# Refining a minibinder against Dnd system-associated protein 4

The starting design is a helical, 94-residue minibinder set against bacterial Dnd system-associated protein 4. All structures and outcomes here are computed, and no experiment supports them.

Target: MVRRRIRRPKKYDELYKELTDQDEYGIFETYKDVFMNAGILGYLHGEREEFNNAEQMNWSVFNLDTDEAVINMVVYGSEGDDQLLNNDDDNFSKKMTVFEEYAANGVNLLYDEVFKDRKSTSINNYQELIMSYQNEKKESTTSVKDIKDLYFY

Starting binder: ESVVERLASGEGSELLESLFKFLDEVFGFDEEDRREFVEELEEDDPEEAQAIVEALAARVSGEETEEDKEINRRFVRLAVAIGFERWLLKTIQR

Predicted starting complex, target first:
């Protein structure tokens, strides 16, 4: 069974190029890595952004043990619809549309975080993003209740 | 077999399988780590942990209420937020 290709907005192609241009302070190896980080950021801190004109990636470049599990978690957290996680072509296409739209918004957030202030500090900026999640864990909880209060309304 | 042990195993739903596959692959959890995670949740705040465990169990049995669904969605969001740190670290370790 051949999966449809995965879409990213053509208008943001330059952001993908810059984020992967390791000779010019890009920190990601592949467009798939950018896409995955963008989708997670869009879900956690942004919103879905619809788009029409797209560049495409083959589903075969994704890791079914990690990438798809992350996509499934984001899509369920967003939509609450178990059927989207089913392995048929219609539900695959619907779930990937959700994640693609989070990634469309999220690549702007990722670009801004990685290249805030200036491009030459990209590694330090990325380490700050990582540290922000580590600090949140330490500050937010000595108990399950504190974690729940942070993430459950 | 307790509800906690069934949930720690991931049996009974594609959501739980995806969640534990995510935890395994991103956090490096083995079966013992998953059990300890669920047990720690239950020890720290038994009433809130009970609500989460019951919402996950209701989902496995197909008896989710709308409140259970919201609890489960928020738990998944928490798991994604916690796991994202490990995801970011994987990027720079390559």
């Amino acid at each position: 069974m051949v999966r449809r290709r995965i879409r990213r907005p053509k208008k943001y192609d330059e952001l993908y190029k810059e984020l992967t241009d390791q000779d010019e302070y890009g920190i990601f190896e592949t467009y798939k890595d950018v896409f995955m980080n963008a989708g997670i950021l869009g879900y956690l801190h942004g919103e879905r952004e619809e788009f029409n004109n797209a560049e495409q990636m083959n589903w075969s470049v994704f890791n079914l043990d990690t990438d798809e599990a992350v996509i499934n978690m984001v899509v369920y957290g967003s939509e609450g619809d178990d059927q989207l996680l089913n392995n048929d072509d219609d539900n695959f296409s619907k779930k990937m549309t959700v994640f693609e739209e989070y990634a469309a918004n999220g690549v702007n957030l990722l670009y801004d975080e990685v290249f805030k202030d200036r491009k030459s500090t990209s590694i330090n900026n990325y380490q700050e993003l990582i540290m922000s999640y580590q600090n949140e864990k330490k500050e937010s909880t000595t108990s399950v209740k504190d974690i729940k209060d942070l993430y459950f309304y | 077999e307790s509800v906690v042990e069934r949930l720690a195993s991931g049996e009974g739903s594609e959501l739980l399988e995806s969640l534990f596959k995510f935890l395994d692959e991103v956090f490096g959890f083995d079966e013992e780590d998953r059990r300890e995670f669920v047990e720690e949740l239950e020890e720290d705040d038994p009433e809130e942990a009970q609500a989460i465990v019951e919402a996950l169990a209701a989902r496995v049995s197909g008896e989710e209420t709308e409140e259970d669904k919201e609890i489960n969605r928020r738990f998944v969001r928490l798991a994604v937020a916690i796991g994202f740190e490990r995801w970011l670290l994987k990027t720079i370790q390559r």

The binder's helix 5 lays F84, W87 and L88 across a largely hydrophobic target surface that includes I40, V70, Y126 and I130. Helix 2 covers target M73 with L15, L19 and F22, and binder K21, R59 and R94 form salt bridges. Each candidate substitutes binder residues in the running best, initially this design, and is compared with it.

## 1. I82->N/F84->W

I82 has no steady target contact, while F84 rests on target I40, L41, L44 and Y133. The modelled interface improves, and both substitutions are kept. In a shifted pose, W84 contacts target I40, L41, L44, L129 and I130 and hydrogen-bonds to N37; N82 only grazes target Q134. Tryptophan's larger ring and NH donor plausibly suit this pocket, though its effect is not isolated.

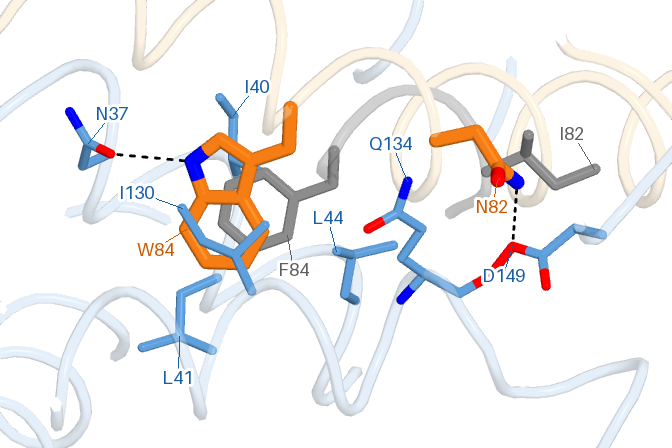
F84->W and I82->N (old side chains gray, new orange) near target N37, I40, L41, L44, I130 and Q134 (blue). These views use one predicted model apiece and draw its polar contacts as dashes; only those that persist from model to model count as bonds in the text.

## 2. F37->M/E39->K/E48->S

F37 lies against target F152, and neither glutamate has a lasting contact. Predicted affinity decreases sharply, so the running best stands. The candidate cannot be placed reliably. Losing an aromatic pairing may matter, but any of the substitutions could be responsible.

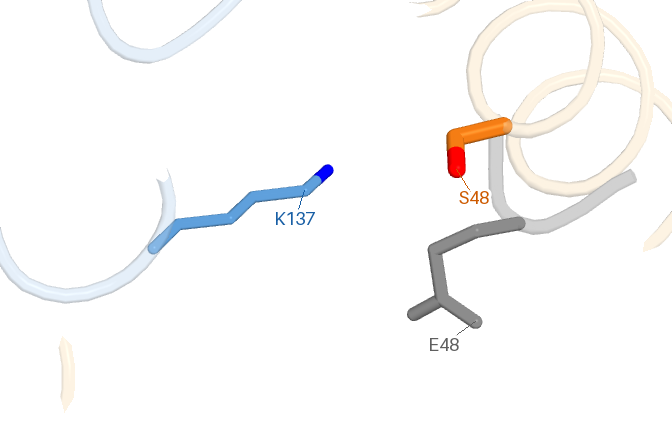
E48->S near target K137, overlaid on the earlier pose.

## 3. L7->Y/G28->H/L41->I

Of these binder residues, only L41 touches the target, at L150. The candidate is far inferior by the score and is dropped. With no dependable pose, the cause is uncertain; replacing a loop glycine or putting a beta-branched residue in a helix could strain the fold.

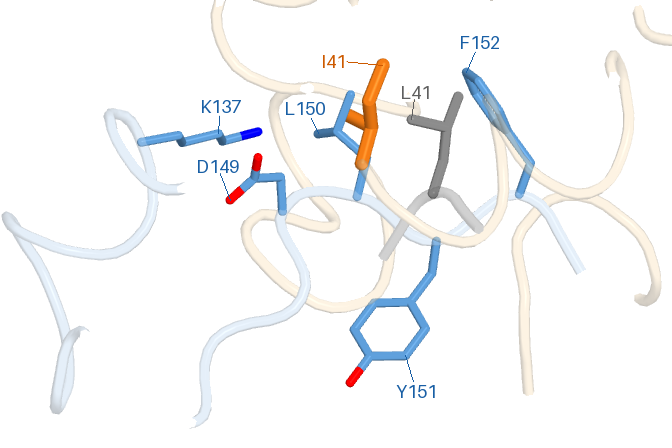
L41->I overlaid on the earlier pose, near target L150, Y151 and F152.

## 4. A8->V/F22->Y/V38->W

None of these holds a steady target contact in the running best. The modelled interface deteriorates, and nothing is kept. The pose shifts and Y22 meets target M73, while V8 and W38 make no contact. Their bulk may disturb the binder's own packing.

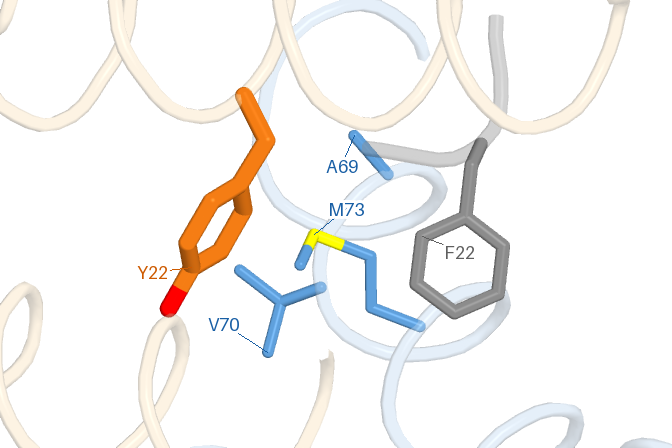
F22->Y near target A69, V70 and M73, with the old binder overlaid on the new pose.

## 5. F29->Q/D44->W/E48->D

All three residues lack persistent contact with the target. By the model, this candidate is less likely to bind, and it is set aside. It adopts a different pose, yet the new side chains also miss the target, so their contacts offer no explanation.

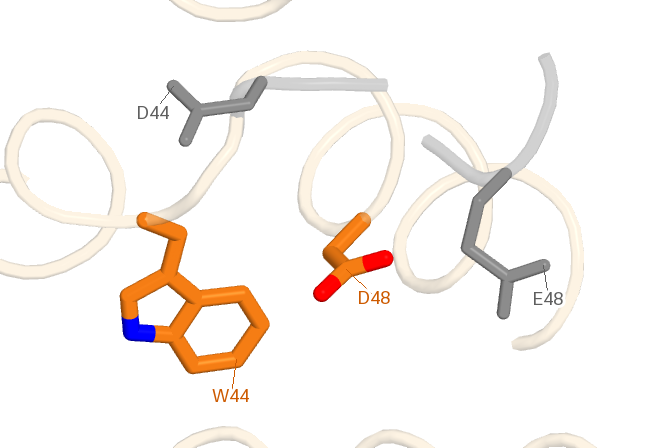
D44->W and E48->D, with the old binder overlaid on the new pose and no target residue near enough to draw.

## 6. F37->L/E39->I/R73->H

F37 touches target F152, and E39 has no stable partner. R73 lies against target Y76 and G80 and hydrogen-bonds to the backbone of G77 and S78. Predicted affinity decreases steeply, leaving the running best unchanged. No trustworthy pose emerges. Histidine is probably too short to replace arginine's bonds, although this candidate also shares the loss of F37 and E39 with candidate 2.

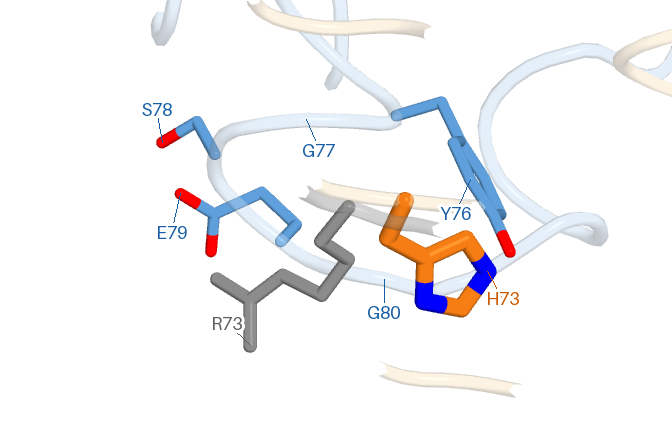
R73->H overlaid on the earlier pose, beside target Y76, G77, S78 and G80.

## 7. F22->M/F75->I

F22 has no steady contact, while F75 leans on target F152. The candidate is much less likely to bind, by the model, and is discarded. Its placement is unresolved; removing two aromatic rings may weaken the binder's core or its hold on the target's C-terminal end.

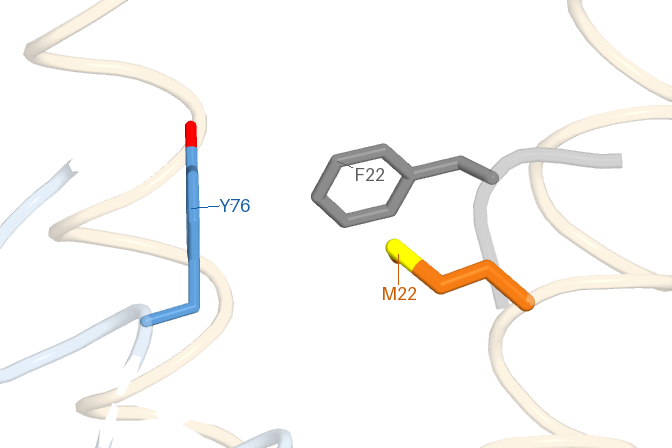
F22->M near target Y76, overlaid on the earlier pose.

## 8. E42->K/R59->V/F75->H

E42 makes no lasting contact. R59 touches target Y76 and forms a salt bridge with D82, and F75 meets target F152. The candidate is superior by the score and becomes the running best. K42 stays clear, V59 brushes target D82, and H75 gains a backbone hydrogen bond with target Y151. As the pose shifts, binder E14, L15 and F22 engage target N86, D82 and A69, respectively, perhaps outweighing the lost salt bridge.

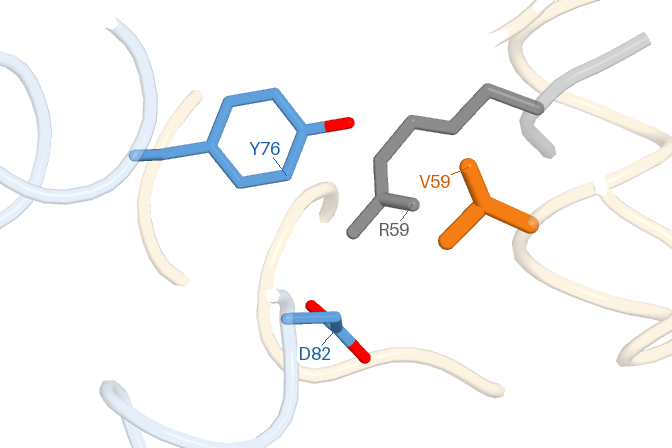
R59->V beside target Y76 and D82.

## 9. D33->E/H75->F/E85->W

D33 has no steady partner, H75 has its backbone bond with target Y151, and E85 hydrogen-bonds to target Q134. The modelled interface deteriorates, so these substitutions are dropped. E33 makes no contact, F75 rests on target I147, and W85 only skims target I130 and Q134. Both hydrogen bonds vanish, as does binder W87's to target D67, and the added packing seems insufficient compensation.

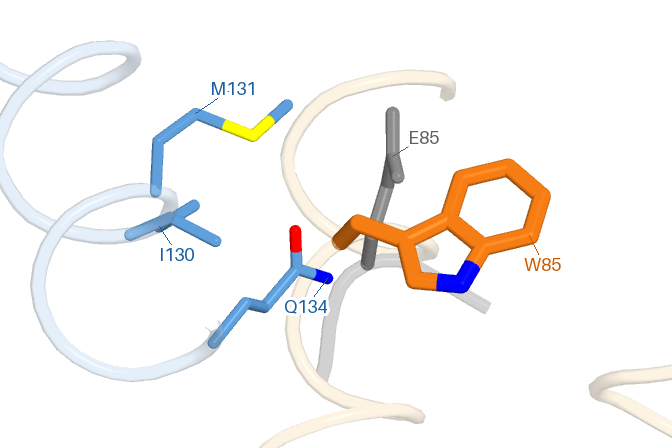
E85->W near target I130, M131 and Q134.

## 10. E14->Y/V59->A/L88->F

E14 touches target N86, V59 grazes target D82, and L88 sits on target Y126. Predicted affinity increases, and all three carry forward. Y14 spreads over target D82, Q83, L85 and N86, hydrogen-bonding to N86 and, through backbone, to D82. F88 reaches target F28 as well as Y126, while A59 withdraws. Broader aromatic coverage probably helps, as might removing a negative charge near target D82.

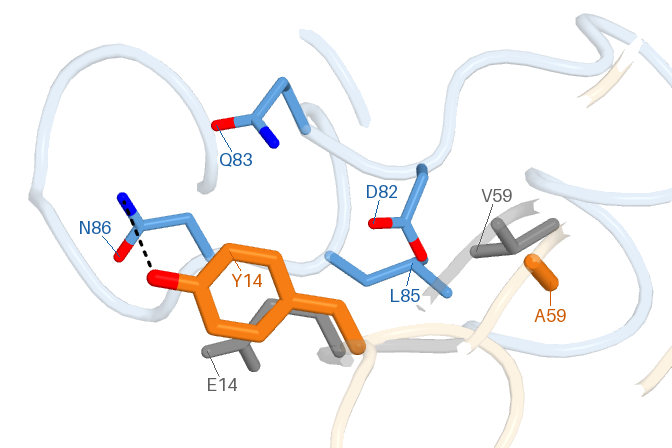
E14->Y and V59->A with target D82, Q83, L85 and N86.

## 11. E48->T/W84->T

E48 contacts target S143, and W84 fills the pocket around target I40 while bonding to N37. This candidate is inferior by the score and is not retained. The pose shifts, T48 loses contact, and T84 touches only target Y133. Threonine likely leaves the pocket underfilled.

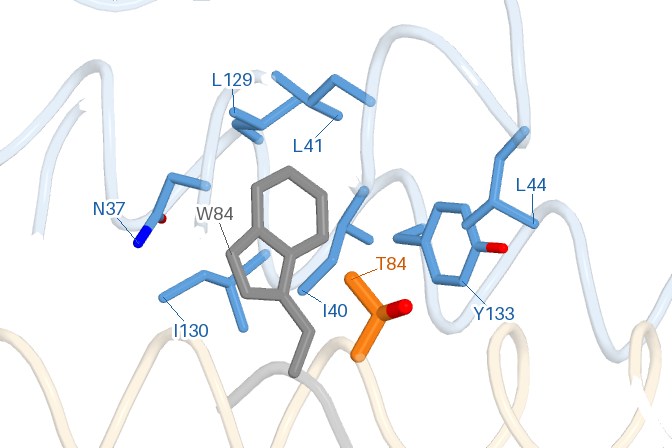
W84->T among target N37, I40, L41, L44, L129, I130 and Y133.

## 12. A81->I

A81 nestles against target L44 and Y133. The modelled interface deteriorates severely, and alanine stays. I81 keeps both contacts and adds target E136, but binder V76, W87 and F88 lose their links to target Y76, D67 and F28, respectively. The branched side chain probably acts as a wedge, unsettling helix 5.

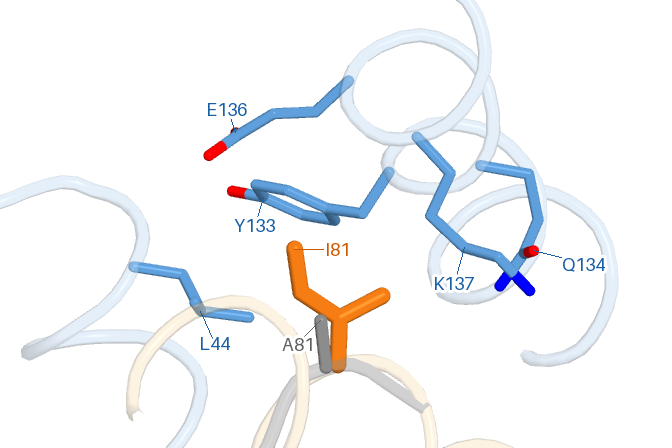
A81->I against target L44, Y133 and E136.

## 13. S13->W/K90->L/R94->K

S13 and K90 lightly touch target D82 and T66, respectively. R94 hydrogen-bonds to target N63 and sits near the like-charged K32. Predicted affinity decreases, and the running best holds. W13 and L90 remain marginal, K94 disengages, and binder E64 loses a hydrogen bond to target Y76. The lost polar contacts may outweigh new packing on target K148 and F152.

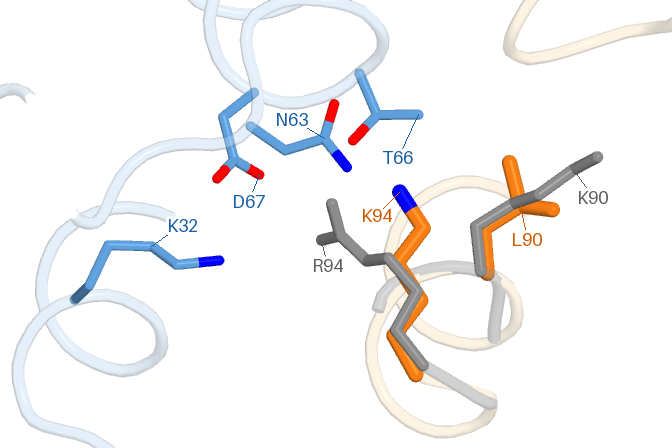
R94->K and K90->L near target K32, N63, T66 and D67.

## 14. P46->S

P46 sits in a loop without steady target contact. The candidate is more likely to bind, by the model, and takes over as the running best. S46 just reaches target S143 and binder L41 gains target I147, but binder Y14 and L15 lose their backbone bonds with target D82. The contacts do not clearly explain the gain; a more flexible loop may let the helices settle.

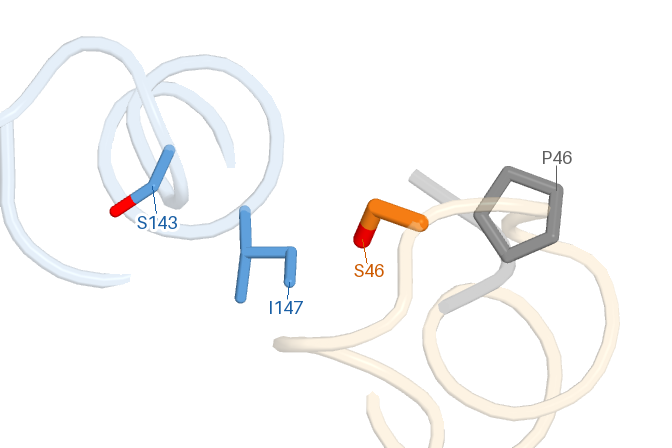
P46->S near target S143 and I147.

## 15. Y14->P/N82->I/W84->Y

Y14 covers target D82, Q83 and N86, N82 touches target F152, and W84 occupies its pocket by target N37. The modelled interface deteriorates greatly, and none of this is kept. P14 retains only target D82, I82 meets target L150 and Y151, and Y84 contacts just target I40 and Y133. Two aromatic anchors lose coverage together, and proline may also distort helix 2.

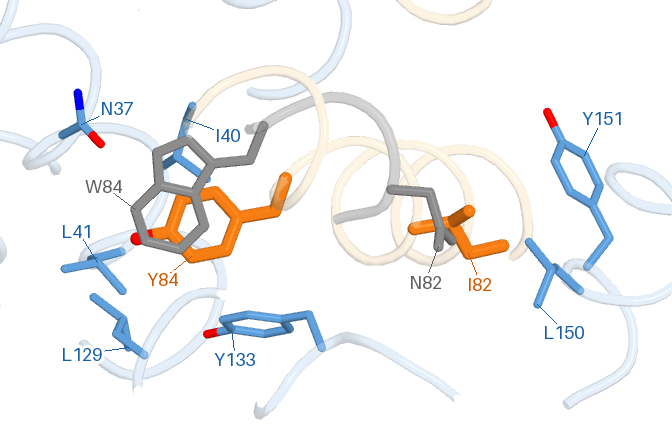
W84->Y and N82->I with target N37, I40, Y133, L150 and Y151.

## 16. S46->N/W84->Y

S46 skims target S143, while W84 bonds to target N37 amid hydrophobic neighbours. The candidate is inferior by the score and is passed over. In a shifted pose, N46 grazes target F152, and Y84 touches target I40, L41 and Y133 but misses N37, L44, L129 and I130. Like phenylalanine and threonine, tyrosine apparently cannot match tryptophan's combination of reach and hydrogen bonding.

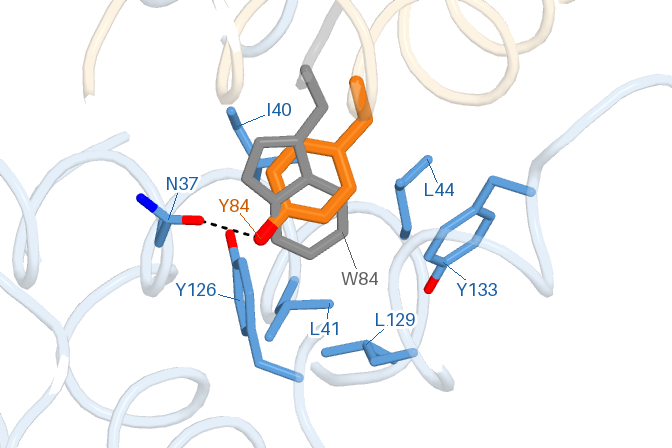
W84->Y among target N37, I40, L41, L44, L129 and Y133.

## What the predictions favor

The best design is candidate 14, carrying E14->Y/E42->K/P46->S/R59->A/F75->H/I82->N/F84->W/L88->F. Its modelled interface is confident and far superior to the starting one.

Final binder: ESVVERLASGEGSYLLESLFKFLDEVFGFDEEDRREFVEELKEDDSEEAQAIVEALAAAVSGEETEEDKEINRRHVRLAVANGWERWFLKTIQR

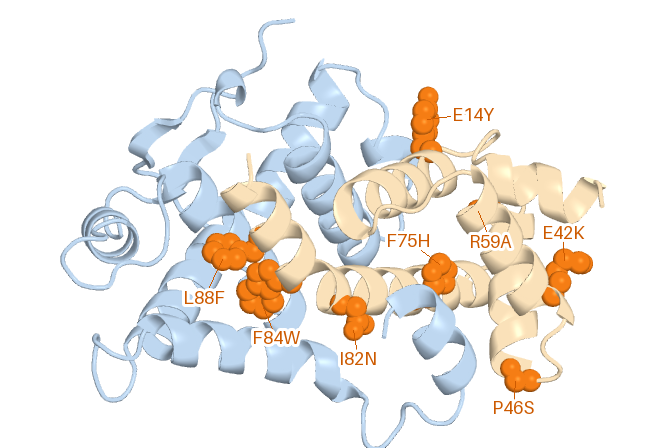
The final complex, with the target pale blue, the binder pale orange and side chains changed from the start as orange spheres.

The predictions favor large aromatics on helix 5: W84 in the target pocket beside N37, W87 across target M36 and V70 with a bond to D67, and F88 against target F28 and Y126. Position 81, facing target L44, appears to need a small side chain.

On helix 2, they favor tyrosine at 14 against target D82, Q83 and N86, with hydrophobic L19 and F22 over target M73. Binder F27, F29 and F37 cover the target's C-terminal end. Around the edges, binder R73 and R77 bond to target backbone, while K21 pairs with target D65 and R94 with target E29 and D33. Serine is preferred to proline at loop position 46.

The clearest thing to avoid is isoleucine's bulk at 81. Shrinking W84 or replacing F37 or R73 also accompanies poorer predictions, though only in combination with other substitutions, and added bulk that barely reaches the target shows no benefit.